AraC family transcriptional regulator, from *Pseudomonas* (possibly a single domain of it).

Target sequence: MENEHQDSAQRSAPAVTGGLAPWRLELVKQQILTDLSKKISVPELAQSCALSRSHFSRAFKRSTGMSPQDWIRHQRIAQAQQLIQHSSLTLTQISAECGFFDQAHFSHMFTKTAGTNPAIWRFQALAAVVA

Starting nanobody, numbered sequentially along the chain: QVQLVESGGGLVQSGDSLRLSCTASGRSISEYVMGWYRQAPGKRRELVADIAVSGILNYADSVKGRFTISRDNTKDTVYLQMNSLKPEDTAVYYCNAFDLSGLSHYWGKGTQVTVSS

Every structure and every effect on binding described here was computed by a structure prediction model and not measured in the laboratory.

## L57F

This mutant replaced Leu57 of the binder, in CDR2, with phenylalanine. The change was predicted to be strongly deleterious, so the template stayed as it was. In the template, Leu57 lay at the rim of the interface and made only slight contact with the target's Gln93. With Phe57 the model no longer placed the nanobody with confidence, so no new contacts can be described. Phenylalanine is bulkier than leucine, but so minor a contact does not explain so large a loss.

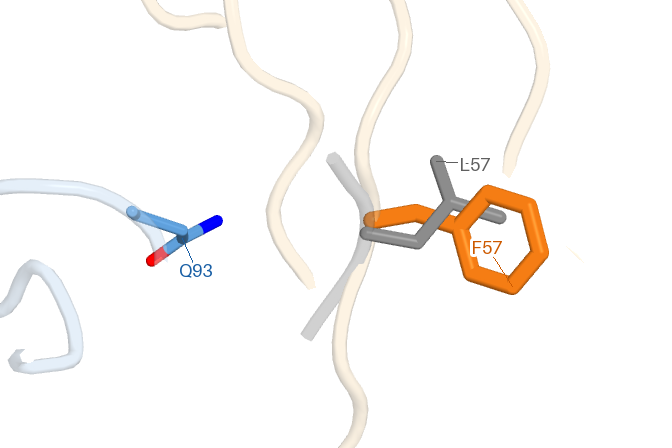
Close-up of L57F laid onto the earlier design's pose, with the old side chain in gray, the new one in orange and the target's Gln93 in blue. Dashes in these pictures mark polar contacts in a single prediction; the text follows the consensus of the predictions, so the two can differ.

## H105Y

Here His105, in CDR3 of the binder, became tyrosine. The mutant ranked far worse than the template and was not carried forward. The side chain of His105 had hydrogen-bonded to the backbone of the target's His86, near the end of a helix. Tyrosine can also form hydrogen bonds, but it is larger, and the model found no reliable placement for this mutant. A likely reading is that the site suited the size and shape of histidine, not just its polarity.

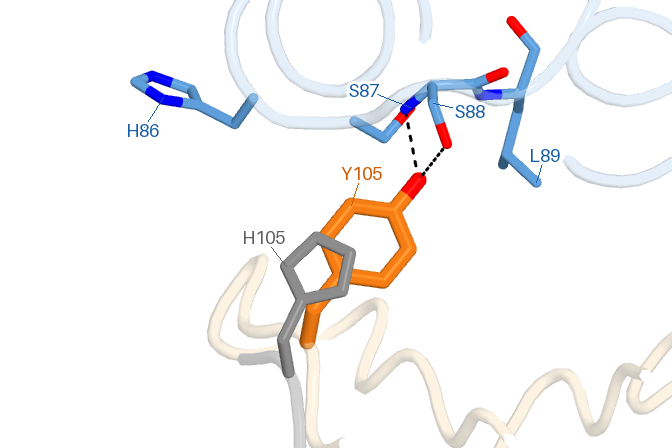
Close-up of H105Y with the target's His86, Ser87, Ser88 and Leu89.

## S54Y

The change was at Ser54 in CDR2 of the binder, to tyrosine. It was predicted to destabilize the complex badly, and the template was kept. Ser54 had held the target's Glu97 in two ways, with a hydrogen bond from its backbone and another from its small hydroxyl side chain. Tyrosine keeps a hydroxyl but carries it on a large aromatic ring, and confidence in the docked arrangement disappeared. The added bulk probably did not fit where serine had sat against Glu97.

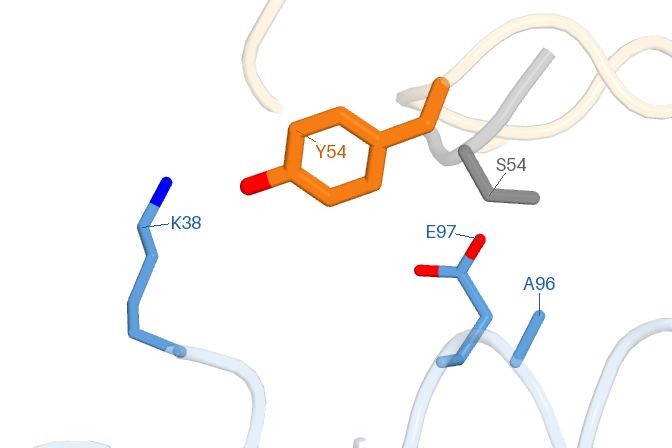
Close-up of S54Y laid onto the earlier design's pose, with the target's Lys38, Ala96 and Glu97.

## L103Y

Leu103, in CDR3 of the binder, was changed to tyrosine. The change was predicted to be neutral, and the template did not move. Leu103 had rested against the target's Gln82 and His86, on one helix. Tyr103 kept both neighbors and also touched Leu83. The extra contact brought no predicted gain. Tyrosine is partly nonpolar, which may be why it could stand in for leucine here.

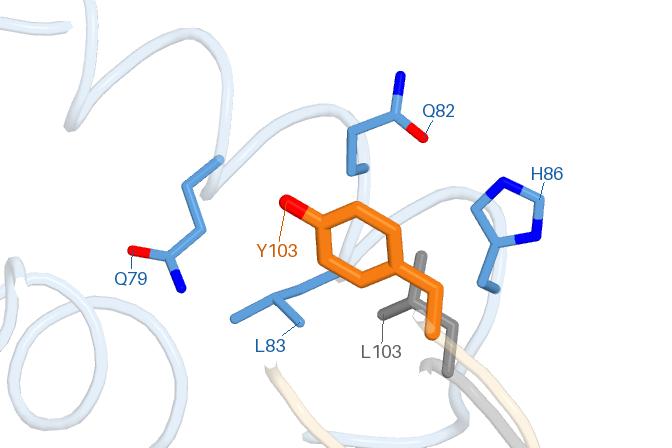
Close-up of L103Y with the target's Gln79, Gln82, Leu83 and His86.

## V53R and S54D

This mutant carried two neighboring CDR2 changes, Val53 to arginine and Ser54 to aspartate. Together they scored far below the template, which remained in place. In the template, both residues gave backbone hydrogen bonds to the target's Glu97, and the Ser54 side chain added another. The double mutant had no dependable pose. Aspartate and Glu97 are both negatively charged, so repulsion may have contributed, although arginine's positive charge might have been expected to help. The pair does not show how much each change cost.

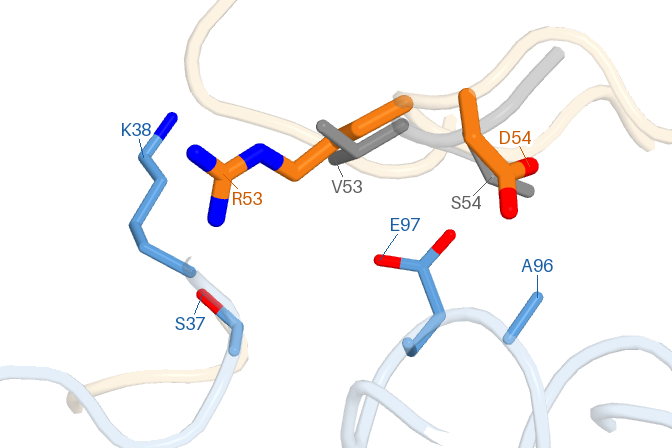
Close-up of V53R and S54D laid onto the earlier design's pose, with the target's Ser37, Lys38, Ala96 and Glu97.

## D50W and L100G

Two loops were altered at once: Asp50 in CDR2 became tryptophan, and Leu100 in CDR3 became glycine. The modelled interaction got much weaker, and the template was retained. Asp50 had hydrogen-bonded to the target's Gln93, while Leu100 had covered Leu83 and Glu97. Tryptophan is far larger than aspartate and lacks its charge, and glycine has no side chain with which to cover anything. Either loss could plausibly have hurt, but the two were never separated, and the model gave no trustworthy pose to examine.

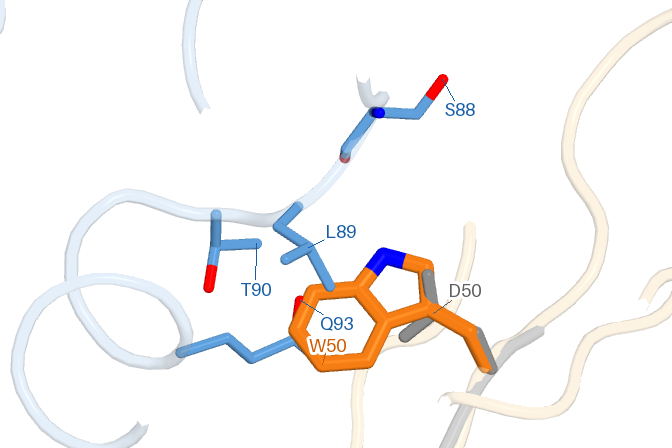
Close-up of D50W laid onto the earlier design's pose, with the target's Ser88, Leu89, Thr90 and Gln93.

## L103I

Position 103 of the binder was changed again, this time from leucine to isoleucine. The mutant ranked level with the template, which was left alone. Ile103 touched the same target residues as Leu103 had, Gln82 and His86. The two side chains are equally large and equally nonpolar, so an unchanged prediction is what simple chemistry would suggest.

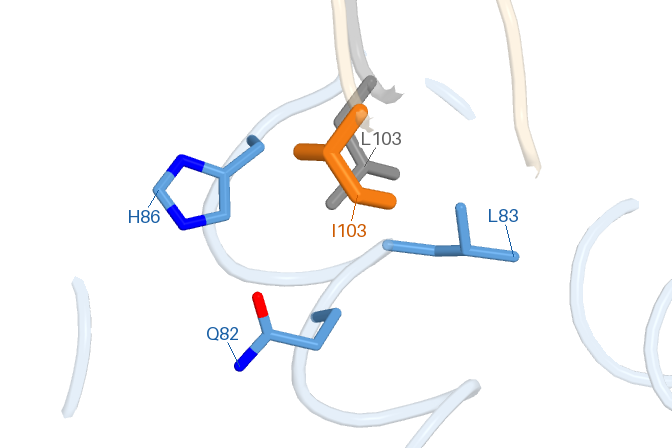
Close-up of L103I with the target's Gln82, Leu83 and His86.

## N58I and L100F

Asn58 in CDR2 was changed to isoleucine together with Leu100 in CDR3 to phenylalanine. The pair was predicted to be severely deleterious and was dropped. Asn58 had sat against the target's Thr90, in the loop between two helices, and Leu100 against Leu83 and Glu97. The first change removed a polar side chain and the second put a bulky ring in place of leucine. Either might have disturbed the fit, but confidence in the pose was lost and the blame cannot be divided.

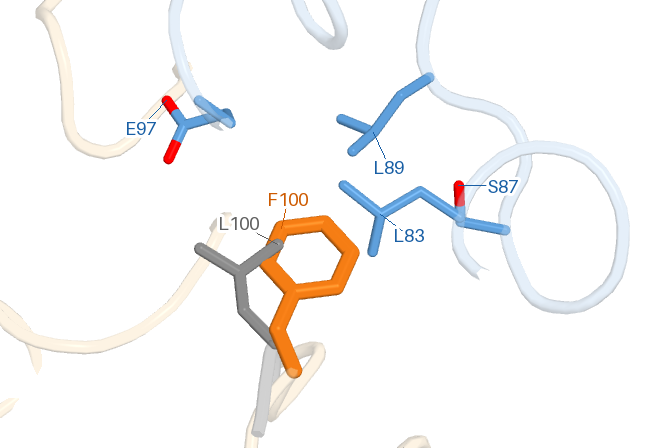
Close-up of L100F laid onto the earlier design's pose, with the target's Leu83, Ser87, Leu89 and Glu97.

## G102L

Gly102, in CDR3 of the binder, was changed to leucine. The effect was predicted to be neutral, and the template was unchanged. Neither Gly102 nor Leu102 made a lasting contact with the target. Elsewhere, the binder's framework residue Tyr37 gained a hydrogen bond to the target's Ser88, yet the ranking did not improve. A side chain that does not meet the target would be expected to matter little.

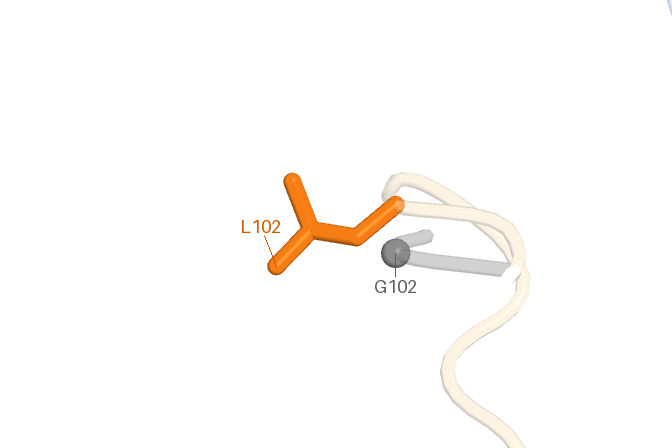
Close-up of G102L, where no target residue is close enough to be drawn.

## L57M and L103H

This mutant combined Leu57 to methionine in CDR2 with Leu103 to histidine in CDR3. It ranked far below the template and was set aside. Leu57 had made only marginal contact with the target's Gln93, whereas Leu103 had lain on Gln82 and His86. Histidine is more polar than the leucine, isoleucine and tyrosine modelled at 103, so it may have suited this surface less well. Methionine at 57 could equally have been at fault, and without a confident pose the contacts cannot settle it.

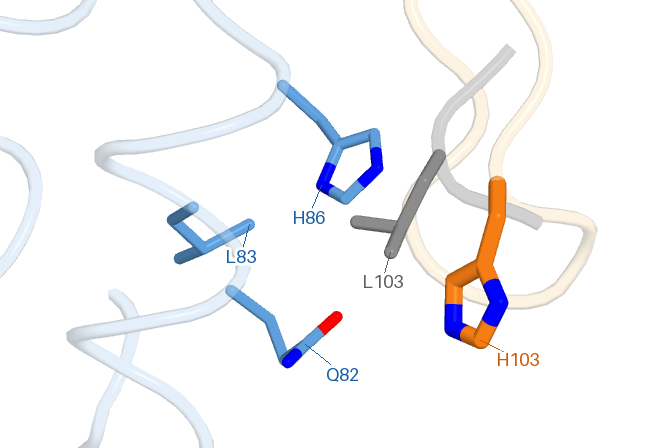
Close-up of L103H laid onto the earlier design's pose, with the target's Gln82, Leu83 and His86.

## S54G

Ser54 of the binder was changed on its own to glycine. The complex was predicted to be strongly destabilized, and the template stood. Glycine has no side chain, so the hydroxyl's hydrogen bond to the target's Glu97 could not form. The backbone hydrogen bond was still possible in principle, but the model did not settle on a believable pose. Loss of the hydroxyl is the simplest explanation.

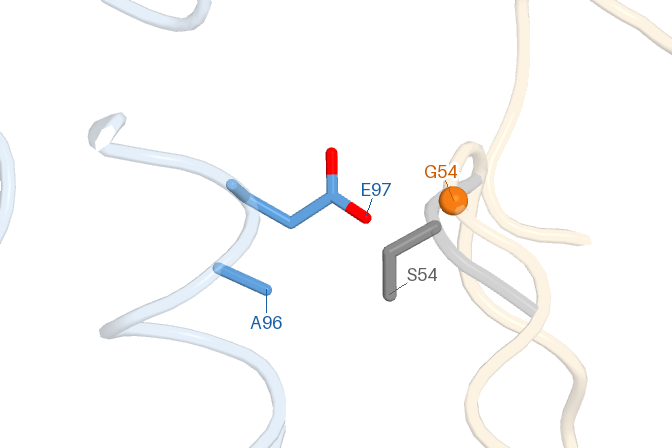
Close-up of S54G with the target's Ala96 and Glu97.

## I56Q

Ile56, in CDR2 of the binder, became glutamine. This scored far below the template and was not kept. Ile56 had nestled against the target's Thr92 and Gln93, at the start of a helix, while its backbone hydrogen-bonded to Gln93. Glutamine is of similar length but polar, and the mutant had no well-defined placement. The position probably relied on a nonpolar side chain.

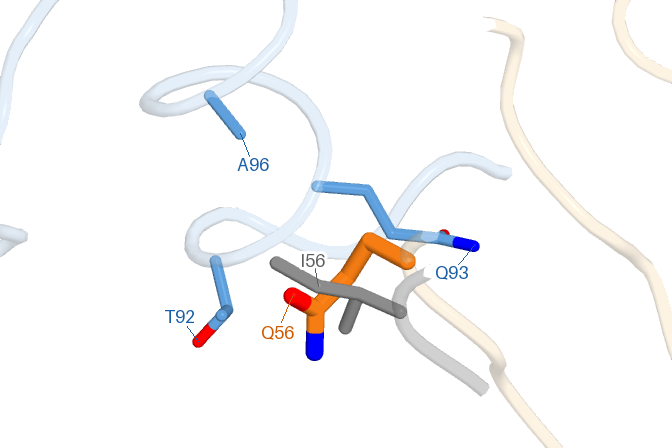
Close-up of I56Q with the target's Thr92, Gln93 and Ala96.

## V53R and I56Y

Val53 was changed to arginine again, now together with Ile56 to tyrosine, both in CDR2. The mutant was predicted to be highly deleterious, and the template persisted. Val53 had supplied a backbone hydrogen bond to the target's Glu97, and Ile56 had made its contacts with Thr92 and Gln93. Both new side chains are larger and more polar than the ones they replaced, which may have upset the loop's fit. No reliable pose emerged, and the effect of each change remains unknown.

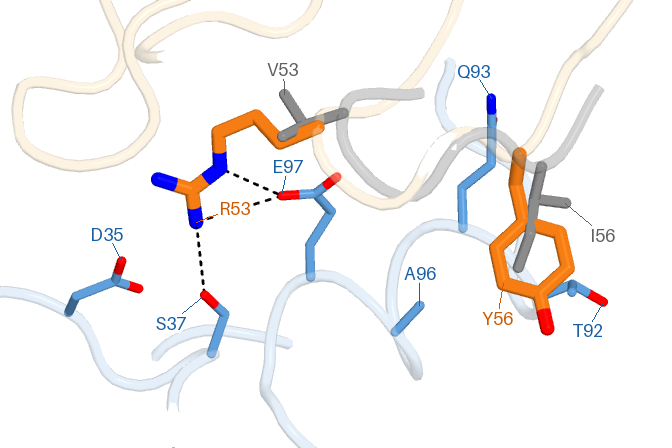
Close-up of V53R and I56Y with the target's Asp35, Ser37, Thr92, Gln93, Ala96 and Glu97.

## V53L

Val53 of the binder was changed to leucine. The mutant ranked better than the template and became the new template. Leu53 kept the backbone hydrogen bond to the target's Glu97, and its side chain now touched that residue too. Leucine is slightly larger than valine and equally nonpolar, so the modest extra reach probably accounts for the predicted gain.

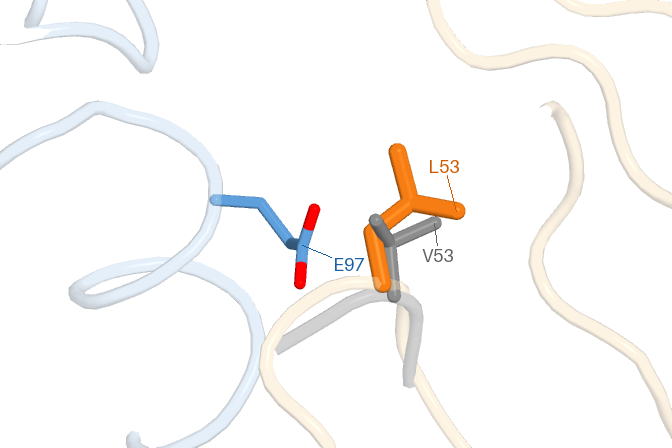
Close-up of V53L with the target's Glu97.

## V33I and L100K

With Leu53 in place, Val33 in CDR1 was changed to isoleucine and Leu100 in CDR3 to lysine. The pair was predicted to be beneficial, and both changes passed into the template. Val33 had touched the target's Leu89; Ile33 touched Leu89 and Glu97. Lys100 gave up leucine's contact with Leu83, but formed a salt bridge with Glu97 and a side-chain hydrogen bond to that residue's backbone. Pairing opposite charges is a plausible source of the improvement, though the share owed to each change was not isolated.

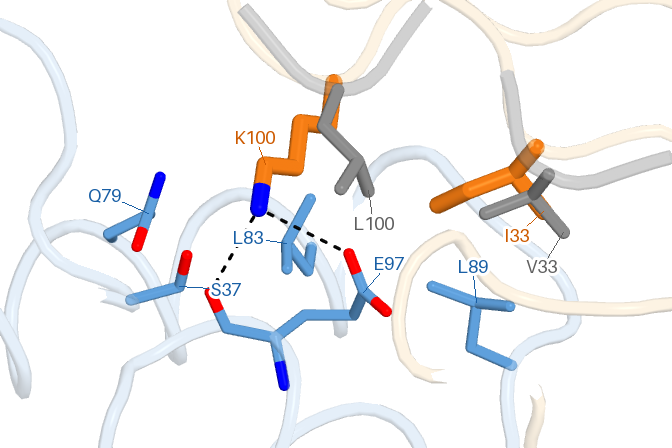
Close-up of V33I and L100K with the target's Ser37, Gln79, Leu83, Leu89 and Glu97.

## F98L

Phe98, in CDR3 of the binder, was changed to leucine. The modelled interaction became far weaker, so the template kept its phenylalanine. Phe98 had covered the target's Leu83, His86 and Ser87, but Leu98 reached only Ser87. The disturbance spread: Lys100 lost its salt bridge and side-chain hydrogen bond at Glu97, gaining a backbone hydrogen bond to Gln79 instead, and Leu103 lost its contact with His86. Leucine is smaller and not aromatic, and probably could not fill the space that phenylalanine had occupied.

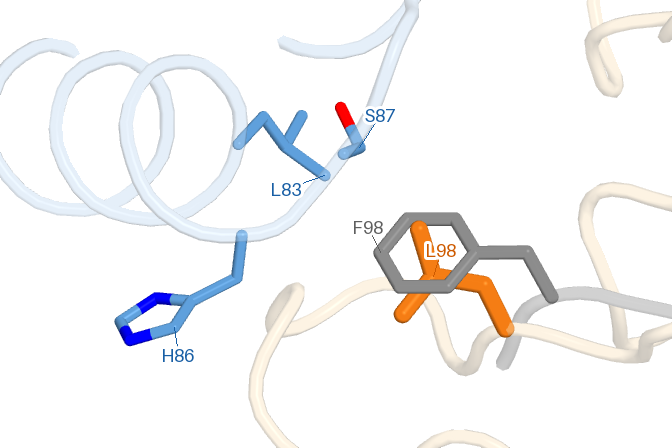
Close-up of F98L with the target's Leu83, His86 and Ser87.

## K100F

Lys100 of the binder was changed to phenylalanine. This was predicted to be strongly deleterious, and the template kept its lysine. Phenylalanine has no charge to pair with the target's Glu97 and cannot replace the hydrogen bond to its backbone. The model lost its confident pose. Loss of charge may not be the whole story, because uncharged Leu100 had been accommodated earlier; the bulk of the ring may also have counted.

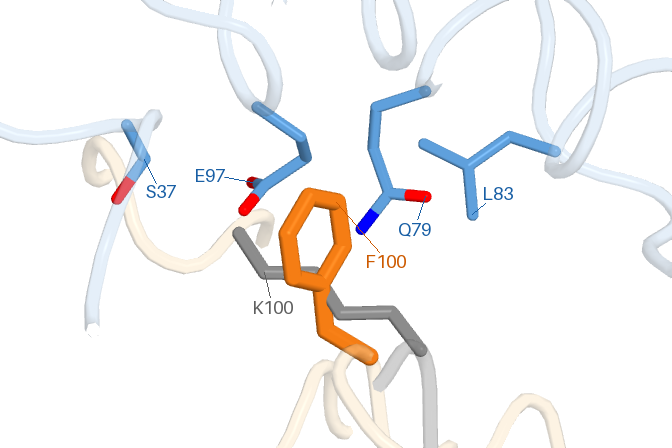
Close-up of K100F with the target's Ser37, Gln79, Leu83 and Glu97.

## The best design

The best design was the template carrying V33I, V53L and L100K. It was predicted to rank far better than the starting nanobody, with moderate confidence in its interface.

Final nanobody sequence: QVQLVESGGGLVQSGDSLRLSCTASGRSISEYIMGWYRQAPGKRRELVADIALSGILNYADSVKGRFTISRDNTKDTVYLQMNSLKPEDTAVYYCNAFDKSGLSHYWGKGTQVTVSS

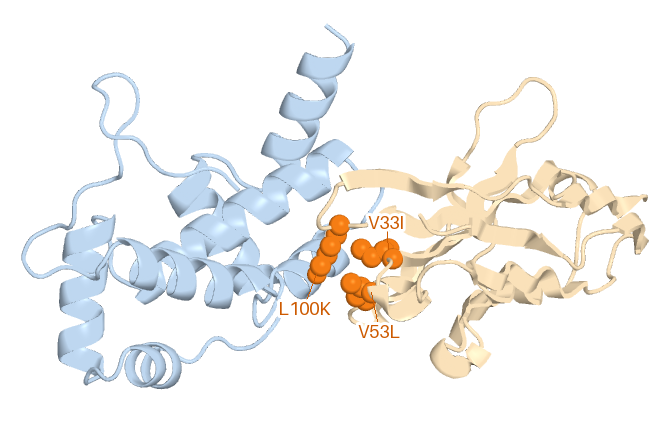
The whole final complex, with the target in pale blue, the binder in pale orange and the side chains that differ from the start shown as orange spheres.

## What this target wants from a binder

The predictions favor a binder that surrounds the target's Glu97 with complementary partners. At position 54 they favor serine, small and able to hydrogen-bond; tyrosine and glycine each failed alone. At 100, lysine offers a charge opposite to that of Glu97, and phenylalanine was poorly predicted in its place. Leucine at 53 was supported by a single change, whereas arginine there appeared only in failing pairs and remains unresolved. Isoleucine at 33 came in together with Lys100, so its own value is uncertain.

Beside Glu97, position 56 seems to want a nonpolar side chain against Thr92 and Gln93, since glutamine fared badly. Asp50 hydrogen-bonds to Gln93 and Asn58 sits against Thr90, but each was changed only alongside another residue, so keeping them is merely the cautious choice.

On the helix carrying Gln82, Leu83 and His86, the predictions favor a large aromatic phenylalanine at 98 and histidine at 105. Position 103 is more forgiving: leucine, isoleucine and tyrosine were predicted to be about equal, while histidine is in doubt.

What to avoid, on these predictions, is extra bulk at 54, shrinking the side chain at 98, and giving up the charge at 100. Leu57 also deserves caution, because phenylalanine there was predicted to be harmful even though the contacts do not show why.